# A nanobody against YagV

The starting design is a 115-residue nanobody that sits with its CDR3 loop along a strand of its target, Protein YagV from Enterobacterales. All structures and outcomes here are computed rather than measured, and real binding may differ.

Target: MKRWYAAIISAALLSFSAHALYLDSTIYEMPADKSFISKRIFNDSKKQNVYRISAVKIDKPGPGGEKRQDIEEGELIFAPLTFSLAPDAGEFFKIFYRGPQDDRERYYRVQFTELPVTMFPERNGGKRSEAIPAIALDTILVVRPRKIDLRYTLDEQDGVLKNTGNTFFKIIVQQGCNSTDDEATIRYVLPGETYRSSGLKNQNKKFIVALHKYNPIGNACFKPDS

Starting nanobody: EVQLVESGGGLVQAGESLRLSCAASGSISSGSTMGWYRQPPGKQREGVAAIDSRGIIDYAESVKGRFAISKANAKNTVYLQMNSLRPEDTAVYYCKVEVLLGMYWGQGTQVTVSS

In silico complex, binder last:
């Protein structure tokens, strides 16, 4: 005689799902006409944490870059540099740029590190564990050139877009003429970079987004009927 | 530079299973988020499942318990195991990869579930 046993099935199998720290965007910019920005950061974890901000200067973000460069003392200033956030709380922090005032775009990795409760390891020959800082959030700050030169070339026949200026932009390639940005391919195009894609050849609406402007580019989908 | 190719779609009957694959070509950093979206006939594209660089997974409520997302980092491939398929799961399924400097979509693969 078999005994039937009702299995308890969890309606949802959840790994613990607390995110530690987040921003509304992990790439953000210092505009050409500003020397500081303010950002709001949130702790969506279930415990109060202490965070520290640090930055490294890089040649460019992403593949083929990330080479560390020398950063001068005071080039970037964070206020506050260290802060505590309660669960579900947010705080404003400011970033001040005090670096060169020229036509070069500059890139920084800005990291937010969760600081552990400080515990010194035991040295009496037992097992030791060391509490180490953990990166809670890793972001990119782009300091736009203080003198903007936004330029590009687009070859729709060969599907080639080149950033010929000194500042980055986003390229948005929608899916056809009657779509939205929600389904679009989006890519950042850095100064001097060439972007090649079949989407640039196709009958797609294409836009460059930079400097608070959303500009159509190319002839696809914009040709007048008469 | 990143190109996505979906495969594994097709026509199946209700209650059957399919496994979708999305292979990413090109250079993908370890910080990528990979996911699956679908566009049912005559409807807007909607999220199905996503897995981030830390392995955190998120599912749409309509597929929880039936679908499972996974990835093979050595192959730059994300999978969607779709079990107990229903006619309302009929859609074009799209792979999405979000990296630091961009957001990329595949061309889509058709999944049709007949009653």

Numbering is sequential along each chain, not an antibody scheme. Binder L101 and M103 form backbone hydrogen bonds with target Y188 and I186, while binder L100 rests against target I140. In the framework, R45 and W105 meet target E183, and E1 forms a salt bridge with target R187. Each trial modifies the template, meaning the best design so far.

## CDR3 and the target strand

Q: Binder R54 grazes target H19, and L101 lies against target P61 and Y188. Does R54→Y with L101→W help, hurt or make no difference?

A: It hurts predicted binding, and no reliable pose emerges. Tryptophan may be too bulky for leucine's place, though either substitution could be responsible.

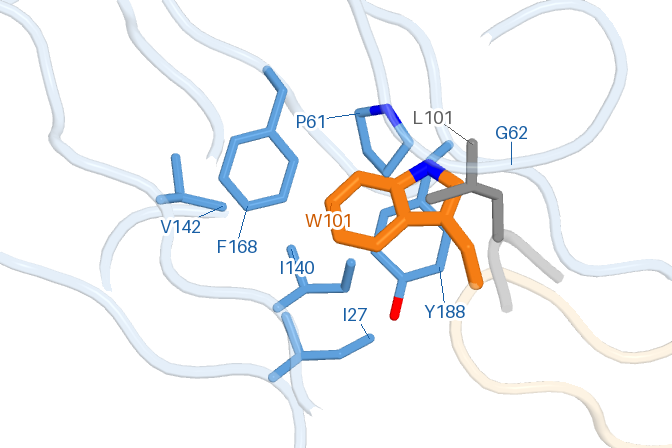
L101→W near target P61 and Y188, with the old side chain gray, the new one orange and target residues blue. Here and below, any dashes link polar atoms that lie close in one sampled model; some don't hold up in repeat predictions, and the text doesn't count them.

Q: Binder M103 leans on target I186, and Y104 on target T185. Do M103→I and Y104→H tighten or loosen the modelled complex?

A: They loosen it, leaving the pose uncertain. Branched isoleucine and the smaller histidine ring may fit the strand less snugly.

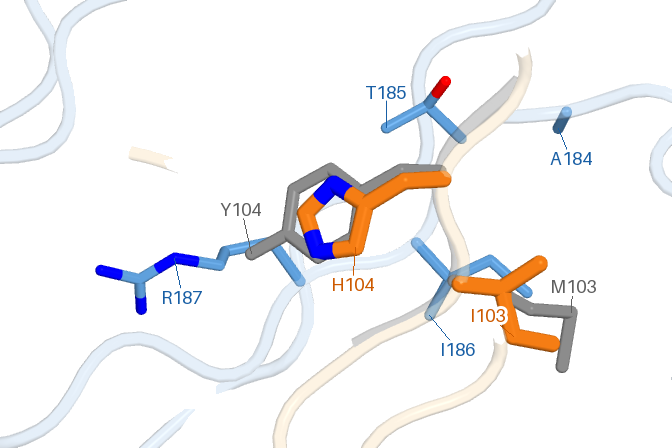
M103→I and Y104→H beside target T185, I186 and R187.

Q: Binder L100 touches target I140. Does predicted binding survive L100→V intact?

A: No, it weakens, and valine's contacts cannot be assigned. Valine is hydrophobic but one carbon shorter, which suggests that reach matters here.

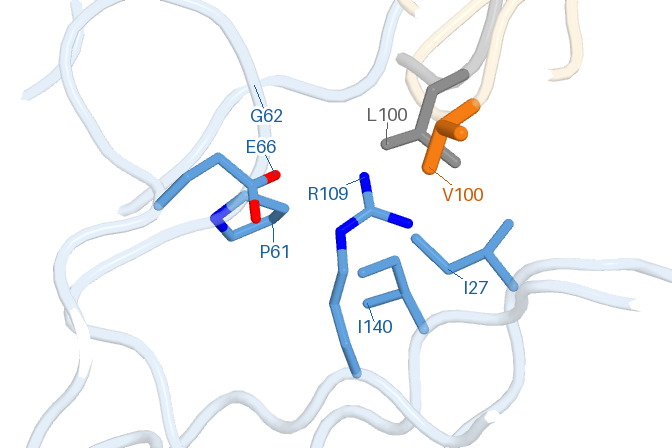
L100→V near target I27, P61 and I140.

Q: L100→S and L101→I replace the binder leucines touching target I140, P61 and Y188. What is the expected effect?

A: Binding is expected to diminish, with no dependable pose. Serine offers little hydrophobic surface and isoleucine branches close to the backbone, so either could spoil the fit.

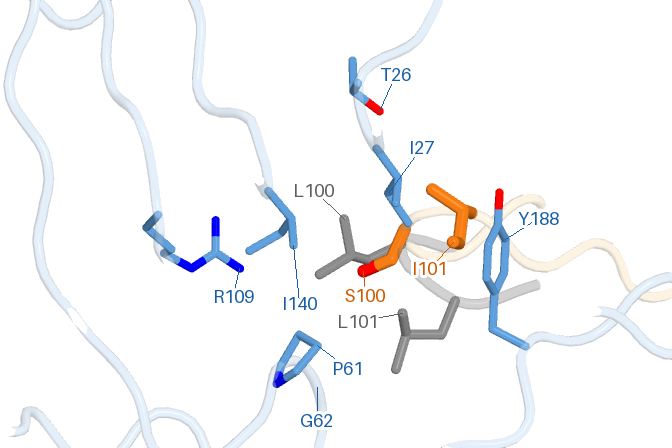
L100→S and L101→I laid onto the template's pose, near target P61, I140 and Y188.

Q: Binder S27 brushes target P63, and G102 skims target I186, R187 and Y188. Would S27→P with G102→W bind better or worse than the template?

A: Worse, by prediction, and its placement is unclear. Tryptophan might crowd the strand, or proline might constrain CDR1 awkwardly.

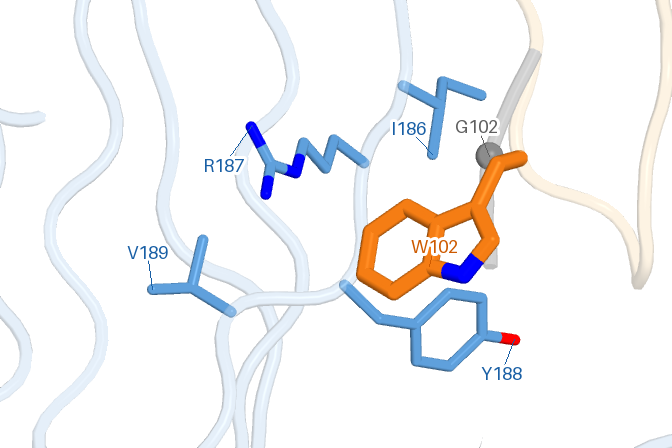
G102→W laid onto the template's pose, beside target I186, R187 and Y188.

## The CDRs and the target's loops

Q: Binder S27 only brushes target P63, and E98 has no lasting target contact. Do S27→D and E98→D help, hurt or do neither?

A: They help predicted binding, and both enter the template. D27 now rests against target P63, while D98 still lacks a partner. Binder E1 trades its salt bridge with target R187 for a hydrogen bond to S197 and leaves the like-charged E193, while binder T33 meets target F16. Closer packing and less repulsion may explain the gain, but neither substitution can be credited alone.

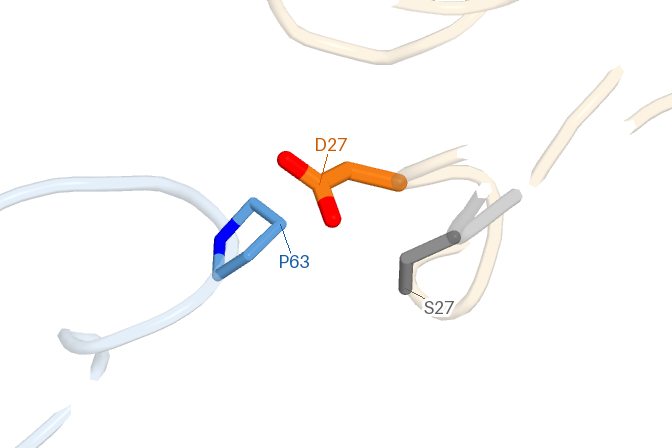
S27→D beside target P63.

Q: Binder L101 lies against target P61 and Y188. Does L101→S tighten or loosen the modelled complex?

A: It loosens it greatly, and no clear pose remains. Serine could still form the backbone hydrogen bond, so the likely loss is leucine's nonpolar contact with those two rings.

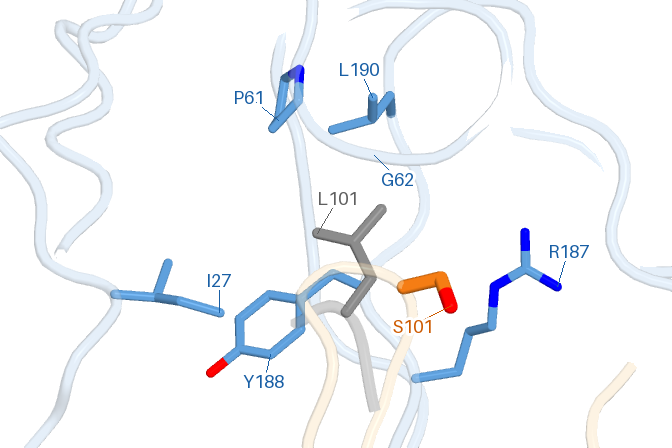
L101→S near target P61, Y188 and L190.

Q: Binder S29 grazes target P63, while D58 touches target F16 and hydrogen-bonds to the S15 backbone. Does predicted binding survive S29→D with D58→G?

A: Yes, about intact, but the template stays unchanged. The pose shifts, leaving D29 without a steady partner and G58 just reaching target S17. Binder I56 gains target A20, while binder T33 and Y104 lose their packing against F16 and R187. The CDR2 contacts appear adaptable.

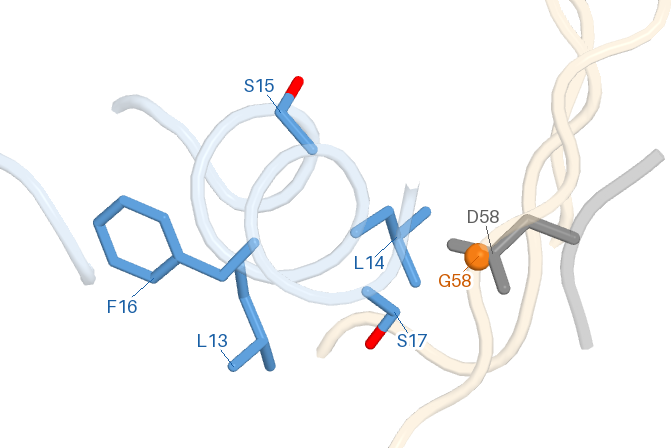
D58→G beside target S15, F16 and S17.

## The hydrophobic patch around P61 and I140

Q: Binder L100 now nestles among target I27, P61 and I140, and M103 lies on target I186. What effect is expected from L100→D with M103→F?

A: Binding is expected to fall sharply, with no trustworthy pose. Burying aspartate's charge among nonpolar residues is probably costly, though phenylalanine may contribute.

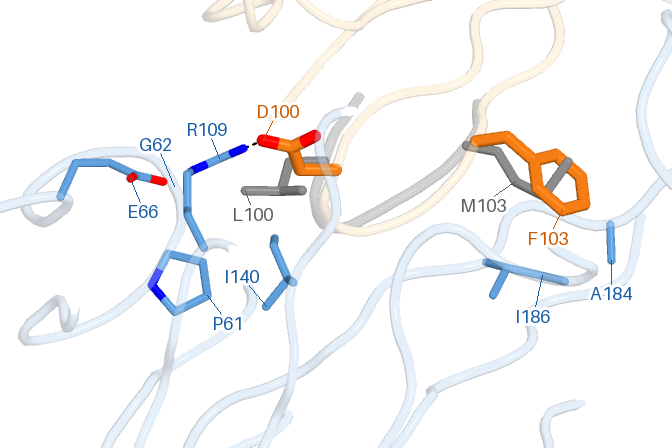
L100→D and M103→F near target P61, I140 and I186.

Q: L100→P and L101→E replace the binder leucines covering target I27, P61, I140 and Y188. Would this variant bind better or worse?

A: Far worse, according to the prediction, and its contacts are unresolved. Proline may distort the loop, and glutamate brings charge to a largely nonpolar surface.

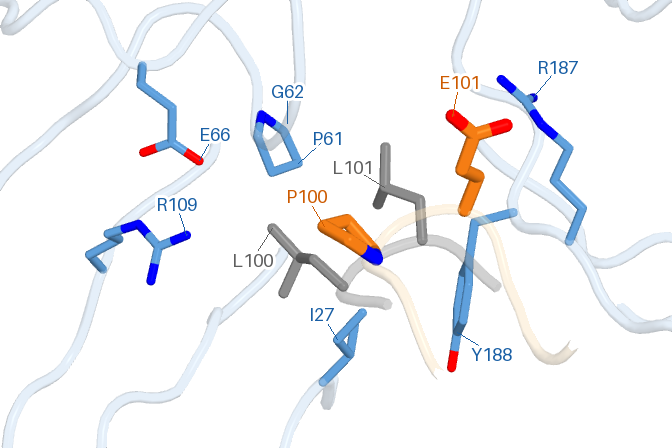
L100→P and L101→E laid onto the template's pose, near target I27, P61 and Y188.

Q: Binder A50 touches target L14 and F16, and L100 touches target I27, P61 and I140. Does A50→S with L100→G help or hurt?

A: It badly hurts predicted binding, and the nanobody finds no definite position. Glycine removes the side chain that seems to fill the patch, although serine's effect cannot be separated out.

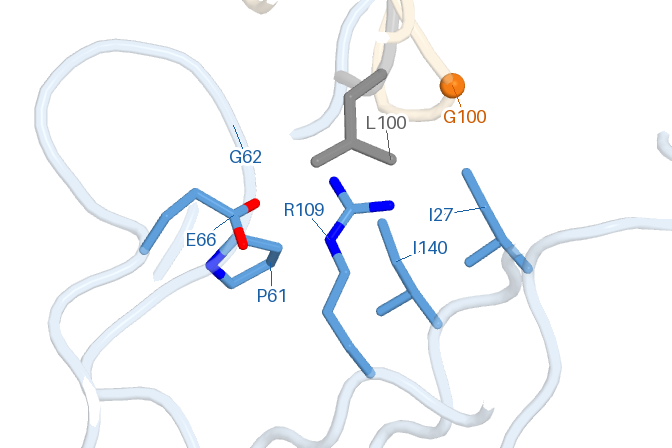
L100→G near target I27, P61 and I140.

Q: Binder D52 skims target F16, and L101 meets target P61 and Y188. Do D52→N and L101→F tighten or loosen the modelled complex?

A: They loosen it markedly, leaving the pose in doubt. As with tryptophan, a rigid ring may fit poorly despite being hydrophobic, though asparagine could share the blame.

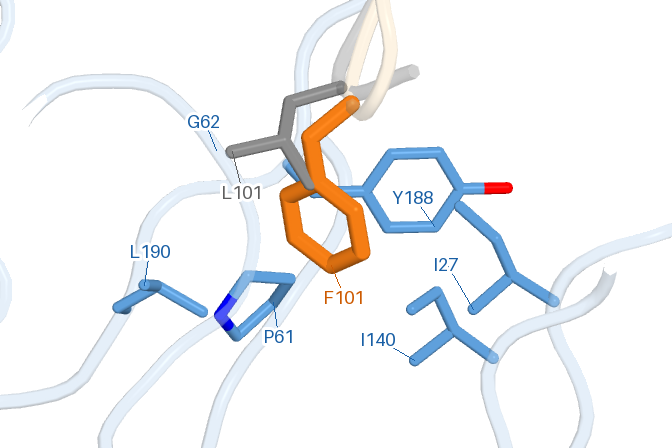
L101→F near target P61, G62 and Y188.

Q: Binder V99 has no steady target contact, while L101 meets target P61 and Y188. Does predicted binding survive V99→E with L101→M?

A: Yes, and it improves, so both join the template. M101 keeps the backbone bond to target Y188 and settles against P61, G62 and L190. Binder E99 finds no lasting partner, and E1 and Y104 lose hydrogen bonds to target S197 and R187. Flexible, unbranched methionine plausibly follows this surface better, but the trial does not isolate it.

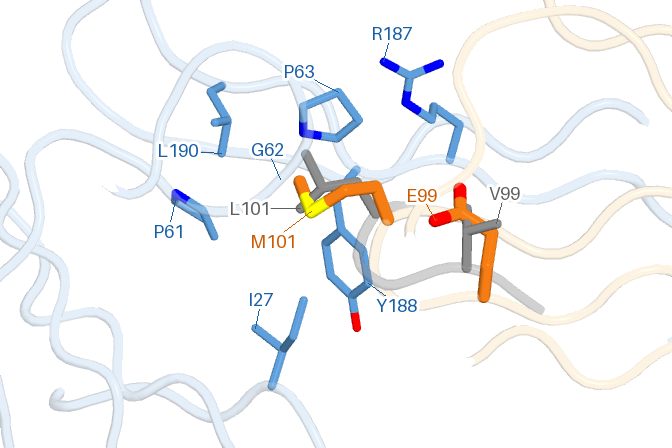
V99→E and L101→M near target P61, G62, Y188 and L190.

## Around target F16 and Y188

Q: In the current template, binder T33 has no steady target contact. What is the expected effect of T33→L?

A: It is expected to enhance binding, and the template takes it on. L33 makes no steady contact either, but the pose shifts. Binder V2 meets target Y195 and pairs backbones with R196, while binder D27 forms a salt bridge with target R187. The benefit seems indirect, and the contacts do not explain how leucine causes it.

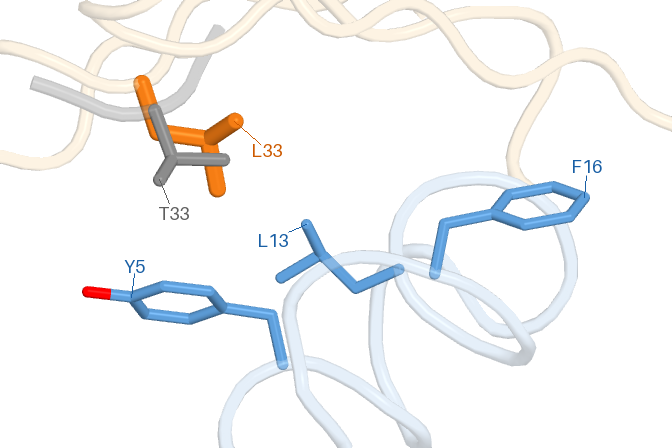
T33→L with target Y5, L13 and F16.

Q: Binder D58 touches target F16, and M101 covers target P61, G62, Y188 and L190. Would D58→F with M101→Y bind better or worse than the template?

A: Far worse in the model, with no credible pose. Another ring at 101 is the likelier cause, though phenylalanine at 58 is not tested alone.

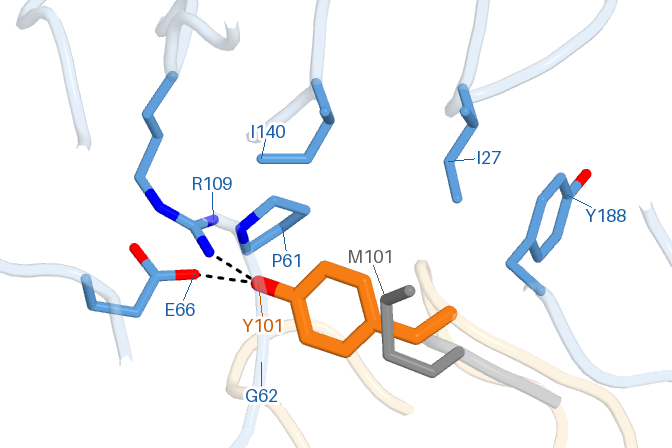
M101→Y near target P61, G62 and Y188.

## The whole interface

The best design carries S27→D, T33→L, E98→D, V99→E and L101→M. It is predicted to bind far better than the start, in a well-defined pose.

Final nanobody: EVQLVESGGGLVQAGESLRLSCAASGDISSGSLMGWYRQPPGKQREGVAAIDSRGIIDYAESVKGRFAISKANAKNTVYLQMNSLRPEDTAVYYCKVDELMGMYWGQGTQVTVSS

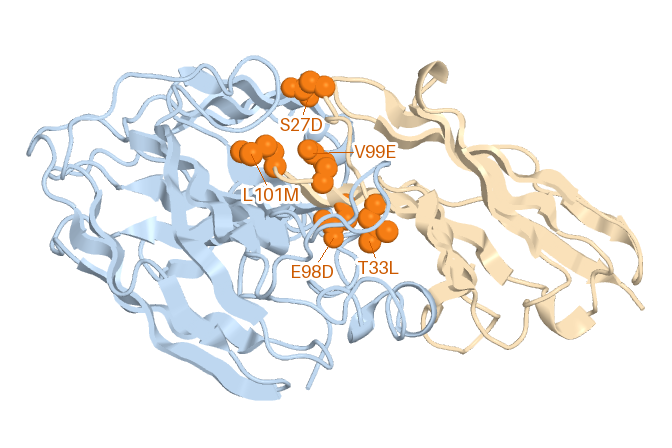
The final complex, with the target pale blue, the binder pale orange and the substituted side chains as orange spheres.

The predictions favor a CDR3 that pairs backbones with target I186 and Y188 and presents long, nonpolar, non-aromatic side chains: leucine at 100 against target I27 and I140, and methionine at 101 against target P61, G62, Y188 and L190. Binder M103, Y104 and W105 extend the contact along the strand. At the edges, binder D27 and R45 supply charges opposite target R187 and E183, while leucine at 33 appears to help indirectly.

They disfavor shortening the side chain at 100 or placing a small polar one at 101. On the less direct evidence of paired substitutions, it is also best to avoid charge at either position, proline at 100, aromatic rings at 101 through 103, and isoleucine at 101 or 103.